Side-chain choices for a nanobody against a Eubacteriales nucleotidyltransferase domain protein

The starting design is a nanobody (VHH) with this sequence: EVQLLESGGGEVQPGGSLRLSCAASGFTLSSSRMHWYRQAPGKQREWVSTILRSGSTFYAESVKGRFTISRDNAKNTLYLQMSSLRAEDTAVYYCARSWHGEGEPDVWGQGTLVTVKP

Its target is a nucleotidyltransferase domain-containing protein from Eubacteriales, possibly just one domain of it: MNVNSFNKEIDYIKKQLIEKFNPKEIILFGSVAKGIFREDSDIDLCIIKDTMNKRELLTNIYVNIESNIPFDLVLYTNEEWNNCINDKSSFAYSIINTGVKIYG

Predicted starting complex, target first:
């Protein structure tokens, strides 16, 4: 896999997420966001979207989003995200400070 | 059914090292995002480190370069290797799991106490 294949796949996943689920924000993070591309790399995406049932939403996303490269999602509601991103002692803080916002 | 059990805490001198373990049962550890958190007396619980399903690792700024998160999938066990320990690292350390894409953890261990002597 090369950089162009990862970028193309990220755009493909992003377009589907926006069209089918209308998230507030999408942030690319993990090794790919750092520019590290390995044959076994996953695409790591953080999604901010309000829901009454996170597990149902995640299941629906994984069932309905097509990808040729494995991807992993981290889901925060808007309230959770806002509470966490100002706390240097949170995982969300690490995501926002090391990731790349690609939508929202 | 889903359980996390931490071990390996104890007393250590400044500059010393400890390795914490977290035995997982009721789920496959590598299929989840796994975390270490800690809570010092009188303070809120704070995030320490995360390992993603992909194996990518993340660290709080206060521990970066001193702590290493890892896992042994055959033993279904998460580890935190701590080195260059300081008094401010004294806390109860918790293992935590985020279910399949959830941002916040849904399962917590009971904690293991790490005390760094002054």

Every structure and every effect on binding described here comes from computation, not experiment. Residues are numbered sequentially along each chain, without an antibody numbering scheme.

The nanobody sits on the target using its three CDR loops and part of its framework. In CDR1, R33 hydrogen-bonds to the backbone of target L73, on a strand. In CDR2, R53 forms a salt bridge with target D72, S54 rests against target D42, and T50, L52 and F58 between them cover target F29 and F91. Framework W47 lies along target S89, S90, F91 and S94. In CDR3, G101 and G103 make backbone hydrogen bonds with target L75, W99 and H100 lean on the target helix bearing R55, L58 and Y62, and E102 and D106 pair with target R55.

Each round mutates the current lead, meaning the best design so far, and mutations carry forward only if they improve on it.

1. D106→E leaves predicted binding about the same, so the starting design stays. The aspartate forms a salt bridge with target R55, whereas the longer glutamate finds no lasting partner. That bridge apparently contributes little, perhaps because binder E102 also pairs with the same arginine.

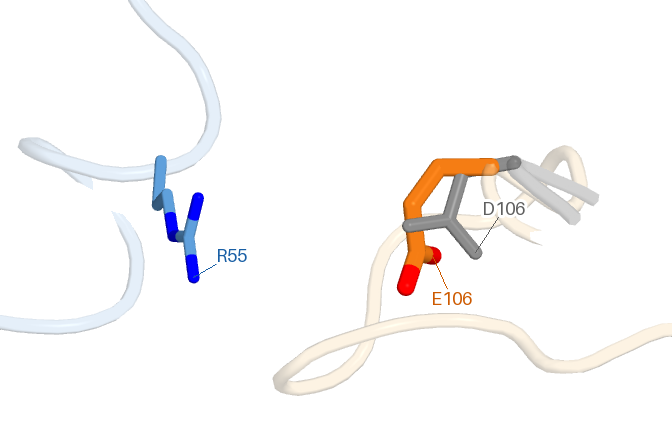
D106→E beside target R55, with the old side chain in gray, the new one in orange and target residues in blue. Dashes in these pictures mark polar contacts in a single prediction; the description keeps to bonds found in a majority of the models.

2. G101→I with E104→R is predicted to impair binding severely. The glycine bonds to the backbone of target L75, and the glutamate grazes target Y76, E80 and C84. The mutant cannot be placed reliably on the target, so there are no trustworthy new contacts to explain the result.

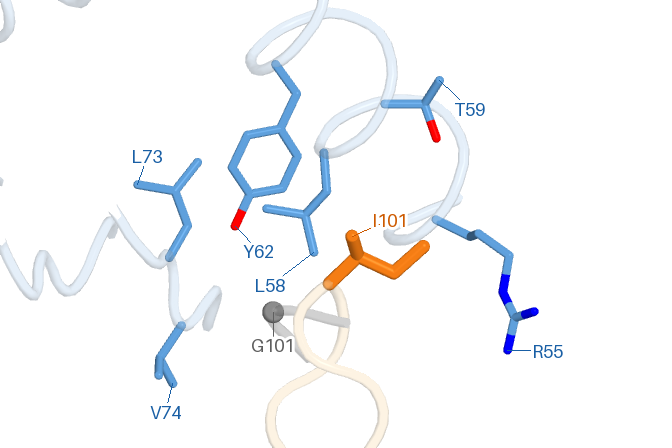
G101→I among target R55, L58, Y62, L73 and V74.

3. With W99→S and H100→P, the design is predicted to bind more tightly and becomes the current lead. The aromatic contacts with target R55, L58 and Y62 give way to a serine with no steady partner and a proline that just brushes L58. Elsewhere, binder H35 reaches target F91, and binder T57 and F58 reach target K34. A less bulky, stiffer CDR3 may seat better, though neither mutation can be credited alone.

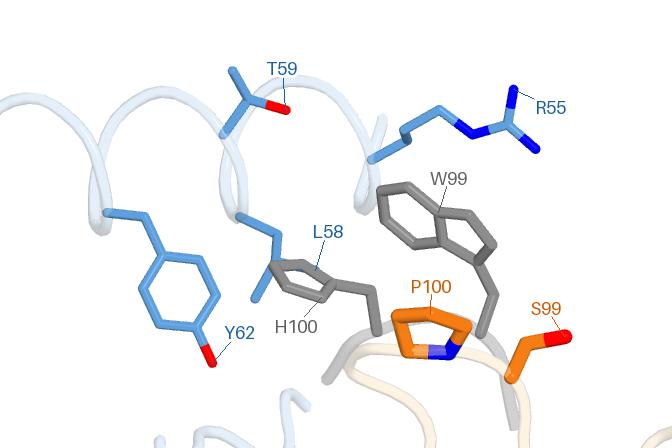
W99→S and H100→P facing target R55, L58, T59 and Y62.

4. S54→N plus P100→G gives a design predicted to bind more weakly. The asparagine trades contact with target D42 for a hydrogen bond to target D44, while the glycine loses the light touch on target L58. Binder E102 also loses a salt bridge with target K54. Added loop flexibility could be the cost, but either mutation might be responsible.

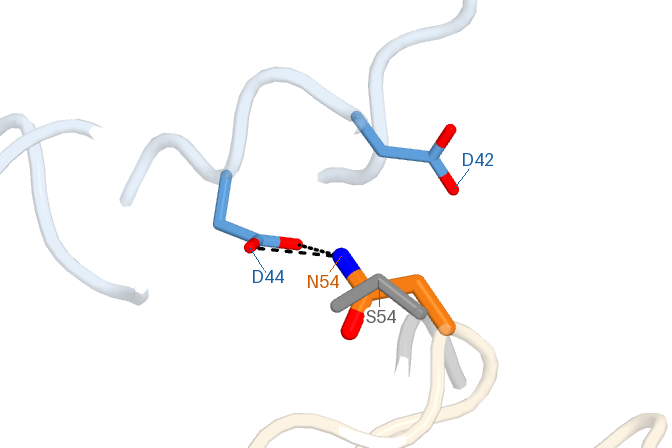
S54→N next to target D42 and D44.

5. E102→I is predicted to impair binding. Isoleucine still lies against target K54 but cannot form the glutamate's salt bridge, and binder E104 lets go of target S90 and F91. A hydrophobic side chain seems a poor partner for this lysine, even though it removes a nearby repulsion with target E80.

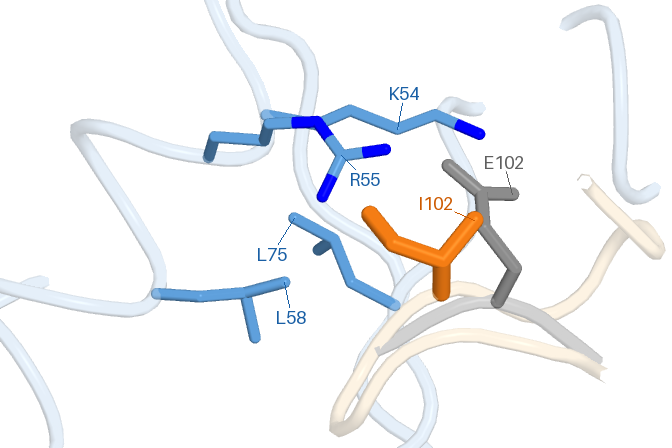
E102→I with target K54, R55, L58 and L75.

6. R33→Y is predicted to improve binding greatly, and joins S99 and P100 in the current lead. The arginine forms a salt bridge with target D72, touches target V74 and hydrogen-bonds to the backbone of target L73. Tyrosine keeps that backbone bond, hydrogen-bonds to D72 and packs against both D72 and L73. The likely advantage is a rigid ring that covers the strand while still offering it a polar group.

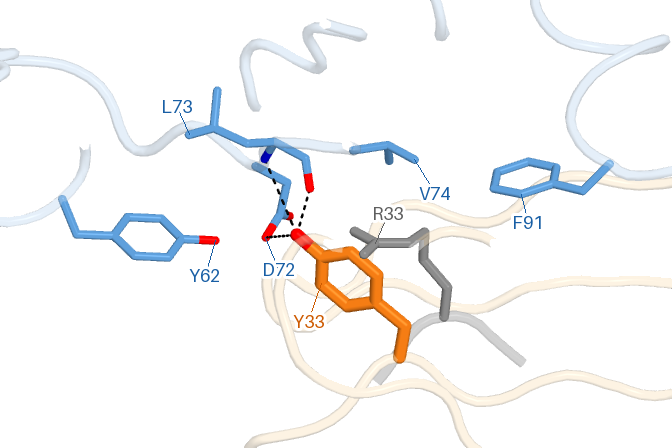
R33→Y among target Y62, D72, L73, V74 and F91.

7. Combining L52→T with P100→Y weakens predicted binding. Leucine packs against target F29 and D72, while the shorter threonine only skims target D44 and D72. The tyrosine lies on target R55 and L58 in place of the proline's backbone hydrogen bond to R55. The new helix contact may not repay the lost hydrophobic cover on F29.

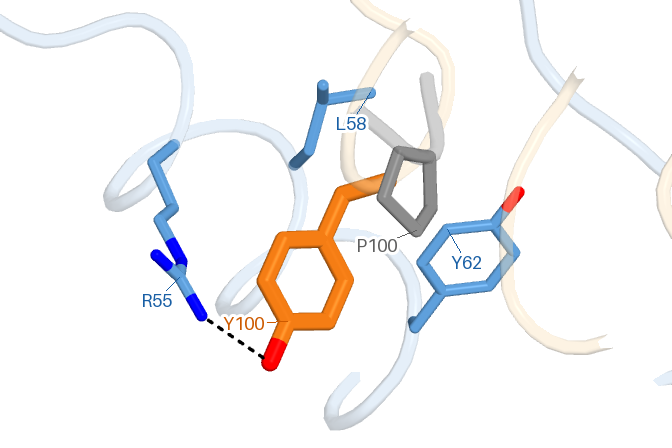
P100→Y alongside target R55, L58 and Y62.

8. S54→N, this time alone, is predicted to impair binding. Serine hydrogen-bonds to target D42 and D72, whereas asparagine bonds to target D44 and D72 and packs against D42 and D72. The contacts look comparable and do not readily explain the loss, although the geometry of the bonds in this acidic cluster may matter.

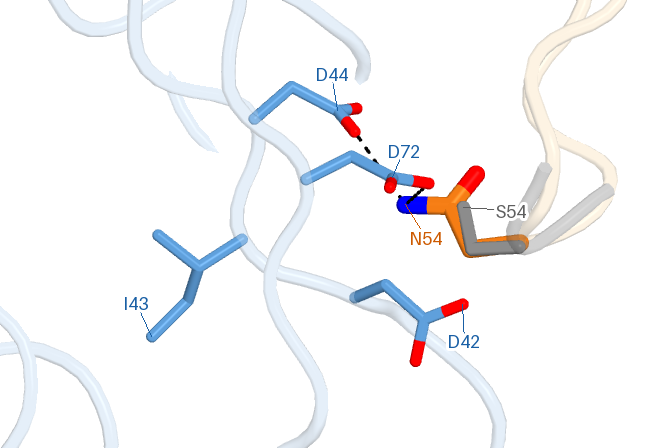
S54→N near target D42, I43, D44 and D72.

9. The design carrying T50→M and G101→I is predicted to bind far more weakly. Methionine keeps the threonine's contact with target F91, but isoleucine gives up the backbone pairing with target L75 and meets target K54, R55 and L58 instead. The nanobody shifts, and its W47 loses target S89 and S90. A branched side chain may not fit where glycine approaches the strand, though the methionine could share the blame.

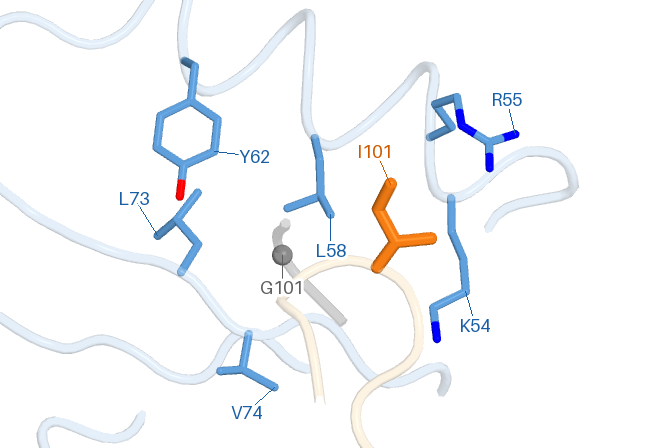
G101→I with target K54, R55, L58, Y62, L73 and V74.

10. S54→D brings a large drop in predicted binding. Where serine hydrogen-bonds to target D42 and D72, aspartate puts a negative charge near target D42 and D44. It gains a salt bridge with target R38, but the binder moves and its Y33 loses the hydrogen bonds to target D72 and L73. Repulsion from the acidic cluster is the probable cause.

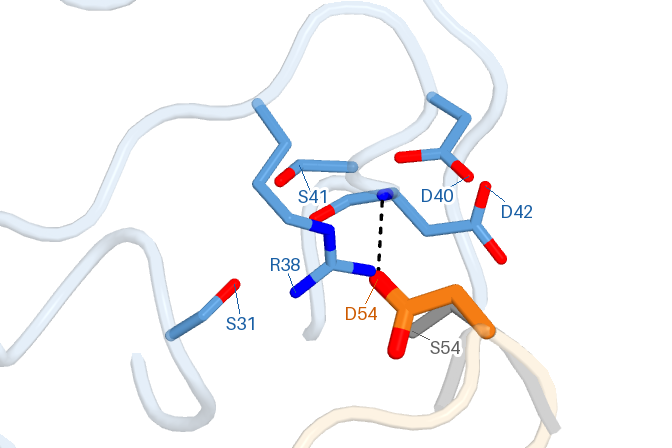
S54→D near target R38, D40, S41 and D42, with the old binder laid onto the new pose.

11. Together, S54→K and G101→W are predicted to impair binding greatly. Lysine stretches along target P70, F71 and D72, losing the serine's side-chain hydrogen bonds without forming a salt bridge. Tryptophan rests on target K54, R55 and L58, and the backbone bond to target L75 disappears. This fits a need for glycine at binder position 101, without isolating it.

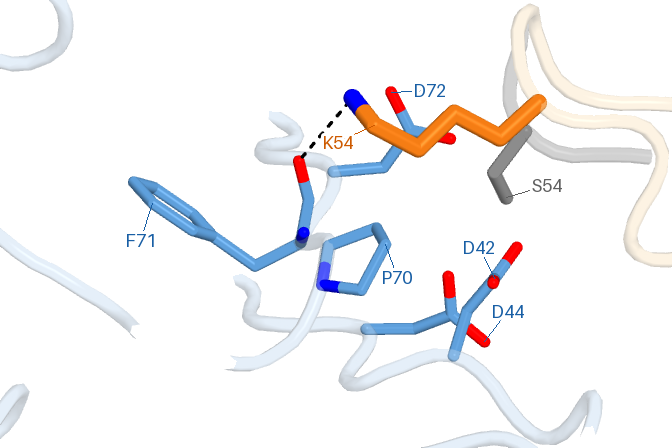
S54→K among target D42, D44, P70, F71 and D72.

12. With Y33→T and G103→P, the nanobody is predicted to bind more weakly. Threonine keeps none of the tyrosine's contacts with target D72 and L73. Proline sits more firmly on target V74 and Y76 than glycine does, but binder E104 loses its hold on Y76. Threonine is probably too short to span the gap to the strand.

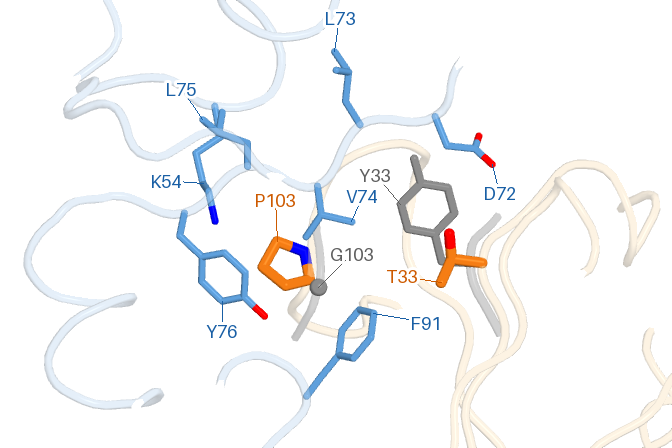
Y33→T and G103→P with target D72, L73, V74, Y76 and F91.

13. E102→G paired with E104→D is predicted to weaken binding sharply. Glycine forfeits salt bridges with target K54 and R55. Aspartate loses the glutamate's hydrogen bond to target Y76 and its packing on Y76 and C84, and its charge ends up near target E80. Both positions appear to need reach, though their separate costs are unknown.

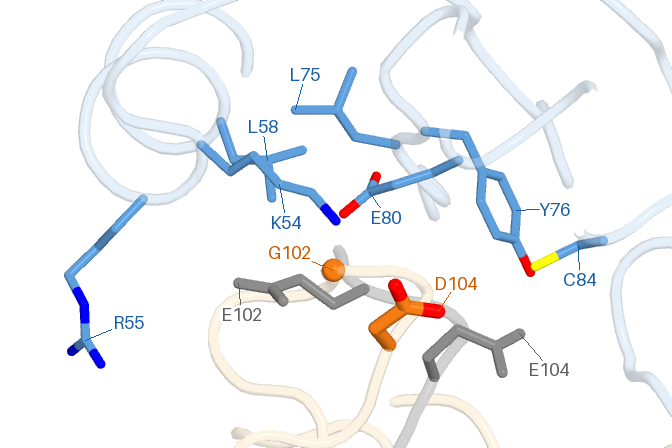
E102→G and E104→D with target K54, R55, Y76, E80 and C84.

14. Y33→L with G103→S is predicted to impair binding. Leucine makes only glancing contact with target V74 and F91, and has no hydroxyl for the tyrosine's bonds to target D72 and L73. Serine improves on the glycine's faint contacts by bonding to target K54 and packing on target Y76, but binder S54 loses hydrogen bonds to target D42 and D72. The losses around D72 plausibly outweigh those gains.

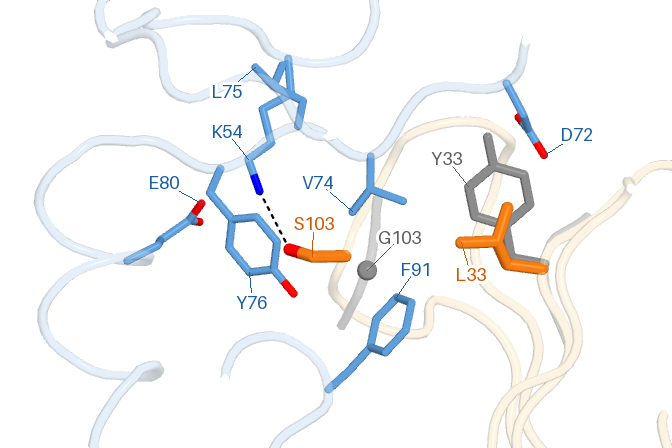
Y33→L and G103→S beside target K54, D72, V74, Y76 and F91.

15. The L52→Q and P100→G variant is predicted to bind much more weakly. Glutamine stays on target D72 but leaves target F29, and glycine loses the backbone hydrogen bond to target R55. Binder Y33 also comes away from D72. As in round 7, these positions change together, so lost hydrophobic packing and a looser CDR3 are both candidate causes.

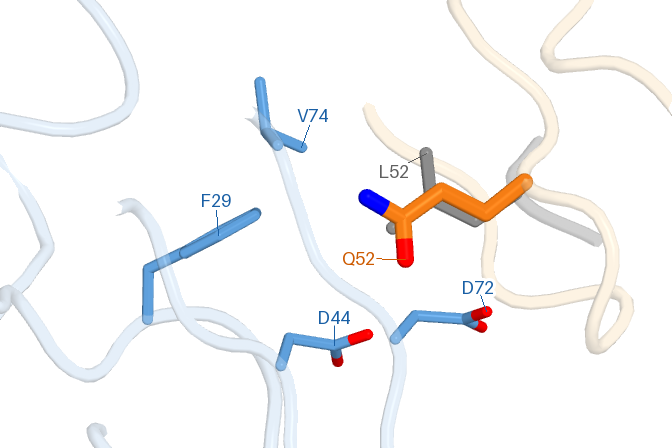
L52→Q among target F29, D44, D72 and V74.

16. P100→Q with E102→Q makes little difference to predicted binding, and neither is kept. Binder Q100 loses the backbone bond to target R55, while Q102 packs on target K54 without the glutamate's salt bridges. Binder G103 gains a backbone bond to target L75, which may compensate. In this pairing, at least, neither the proline nor the charge looks essential.

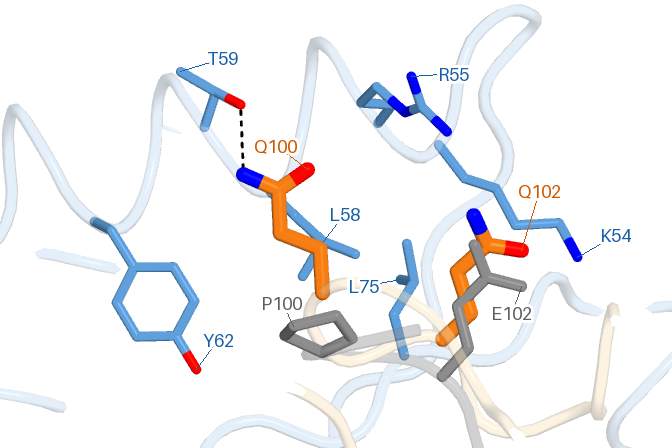
P100→Q and E102→Q facing target K54, R55, L58 and T59.

17. R53→N together with S54→Q is predicted to improve binding, and both enter the current lead. Asparagine gives up the arginine's contact with target Y62 and salt bridge with target D72, but its backbone bonds to D72. Glutamine exchanges the serine's side-chain hydrogen bonds for broader packing across target D42, P70, F71 and D72. Binder Y33 gains a hydrogen bond to target Y62, and binder S56 gains one to target D42. The pair may help the whole region settle, and the credit cannot be divided.

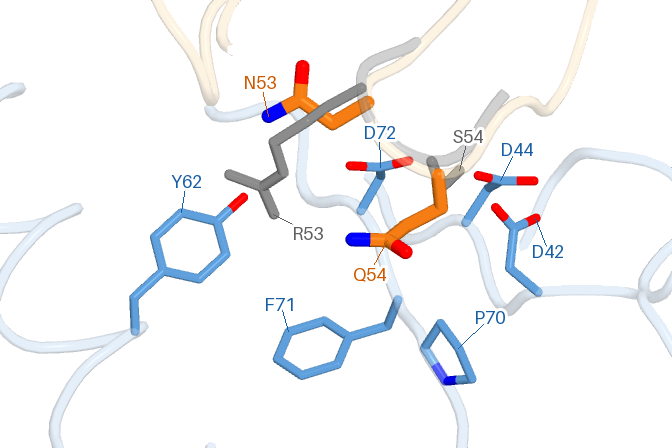
R53→N and S54→Q with target D42, Y62, P70, F71 and D72.

18. After E102→W, the design is predicted to bind more weakly. Tryptophan spreads over target T51, K54, L57, L75, Y76 and T77, but the salt bridge to K54 is gone. Farther off, binder Y33 loses its bond to target Y62 and binder N53 its bond to target D72. Accommodating the large ring seems to disturb the rest of the interface.

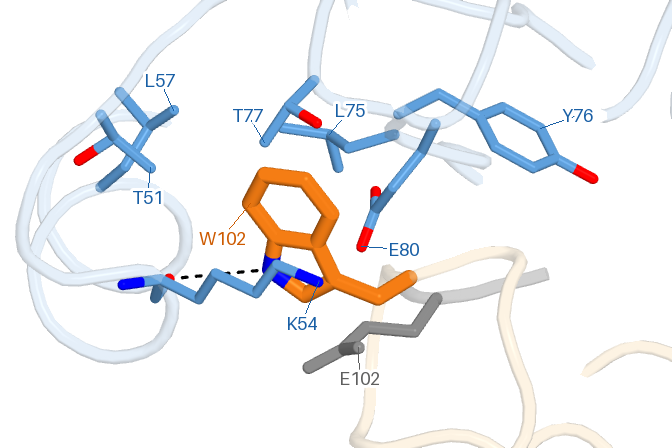
E102→W among target T51, K54, L57, L75, Y76 and T77.

19. Q54→S combined with F58→L is predicted to impair binding heavily. Serine retains only the contact with target D42, dropping target P70, F71 and D72. Leucine still touches target G30 and F91 but misses target F29 and D44, and binder Y33 loses its bonds to target Y62 and L73. Serine serves in earlier leads, which casts suspicion on the missing ring, although there it has R53 as its neighbour.

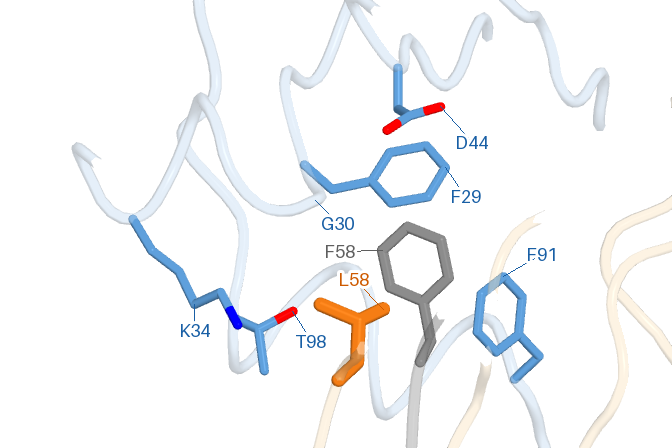
F58→L next to target F29, G30, K34, D44 and F91.

The best design overall is the lead from round 17, carrying R33→Y, R53→N, S54→Q, W99→S and H100→P. It is predicted to bind far more tightly than the starting design, and its interface is modelled with confidence.

Its sequence is: EVQLLESGGGEVQPGGSLRLSCAASGFTLSSSYMHWYRQAPGKQREWVSTILNQGSTFYAESVKGRFTISRDNAKNTLYLQMSSLRAEDTAVYYCARSSPGEGEPDVWGQGTLVTVKP

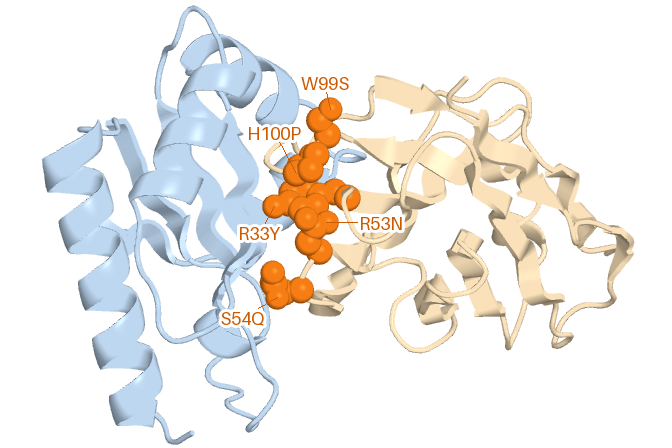
The whole final complex, with the target in pale blue, the binder in pale orange and side chains that differ from the start as orange spheres.

Against this target, the predictions favor a binder that grips the strand from D72 to Y76 while covering F29 and F91. The clearest preference is tyrosine at binder position 33, which combines packing with hydrogen bonds to target Y62, D72 and L73. Facing the acidic cluster of target D42, D44 and D72, they favor the neutral polar pair N53 and Q54, supported by binder S56. Polarity alone is not enough at position 54, since asparagine does worse than serine, and aspartate is the choice most clearly to avoid.

Binder W47, T50, L52 and F58 cover the target's phenylalanines, and the predictions favor keeping leucine at 52 and an aromatic ring at 58, although that evidence comes from paired mutations. In CDR3 they favor the compact S99 and P100 over the original aromatic pair, glycine at 101 for backbone pairing with target L75, and a glutamate at 104 long enough to reach target Y76. Binder position 102 does best with a long polar side chain beside target K54, either glutamate or possibly glutamine. Bulk at 101 and hydrophobic residues at 102 go with weaker predicted binding, even when they touch more of the target.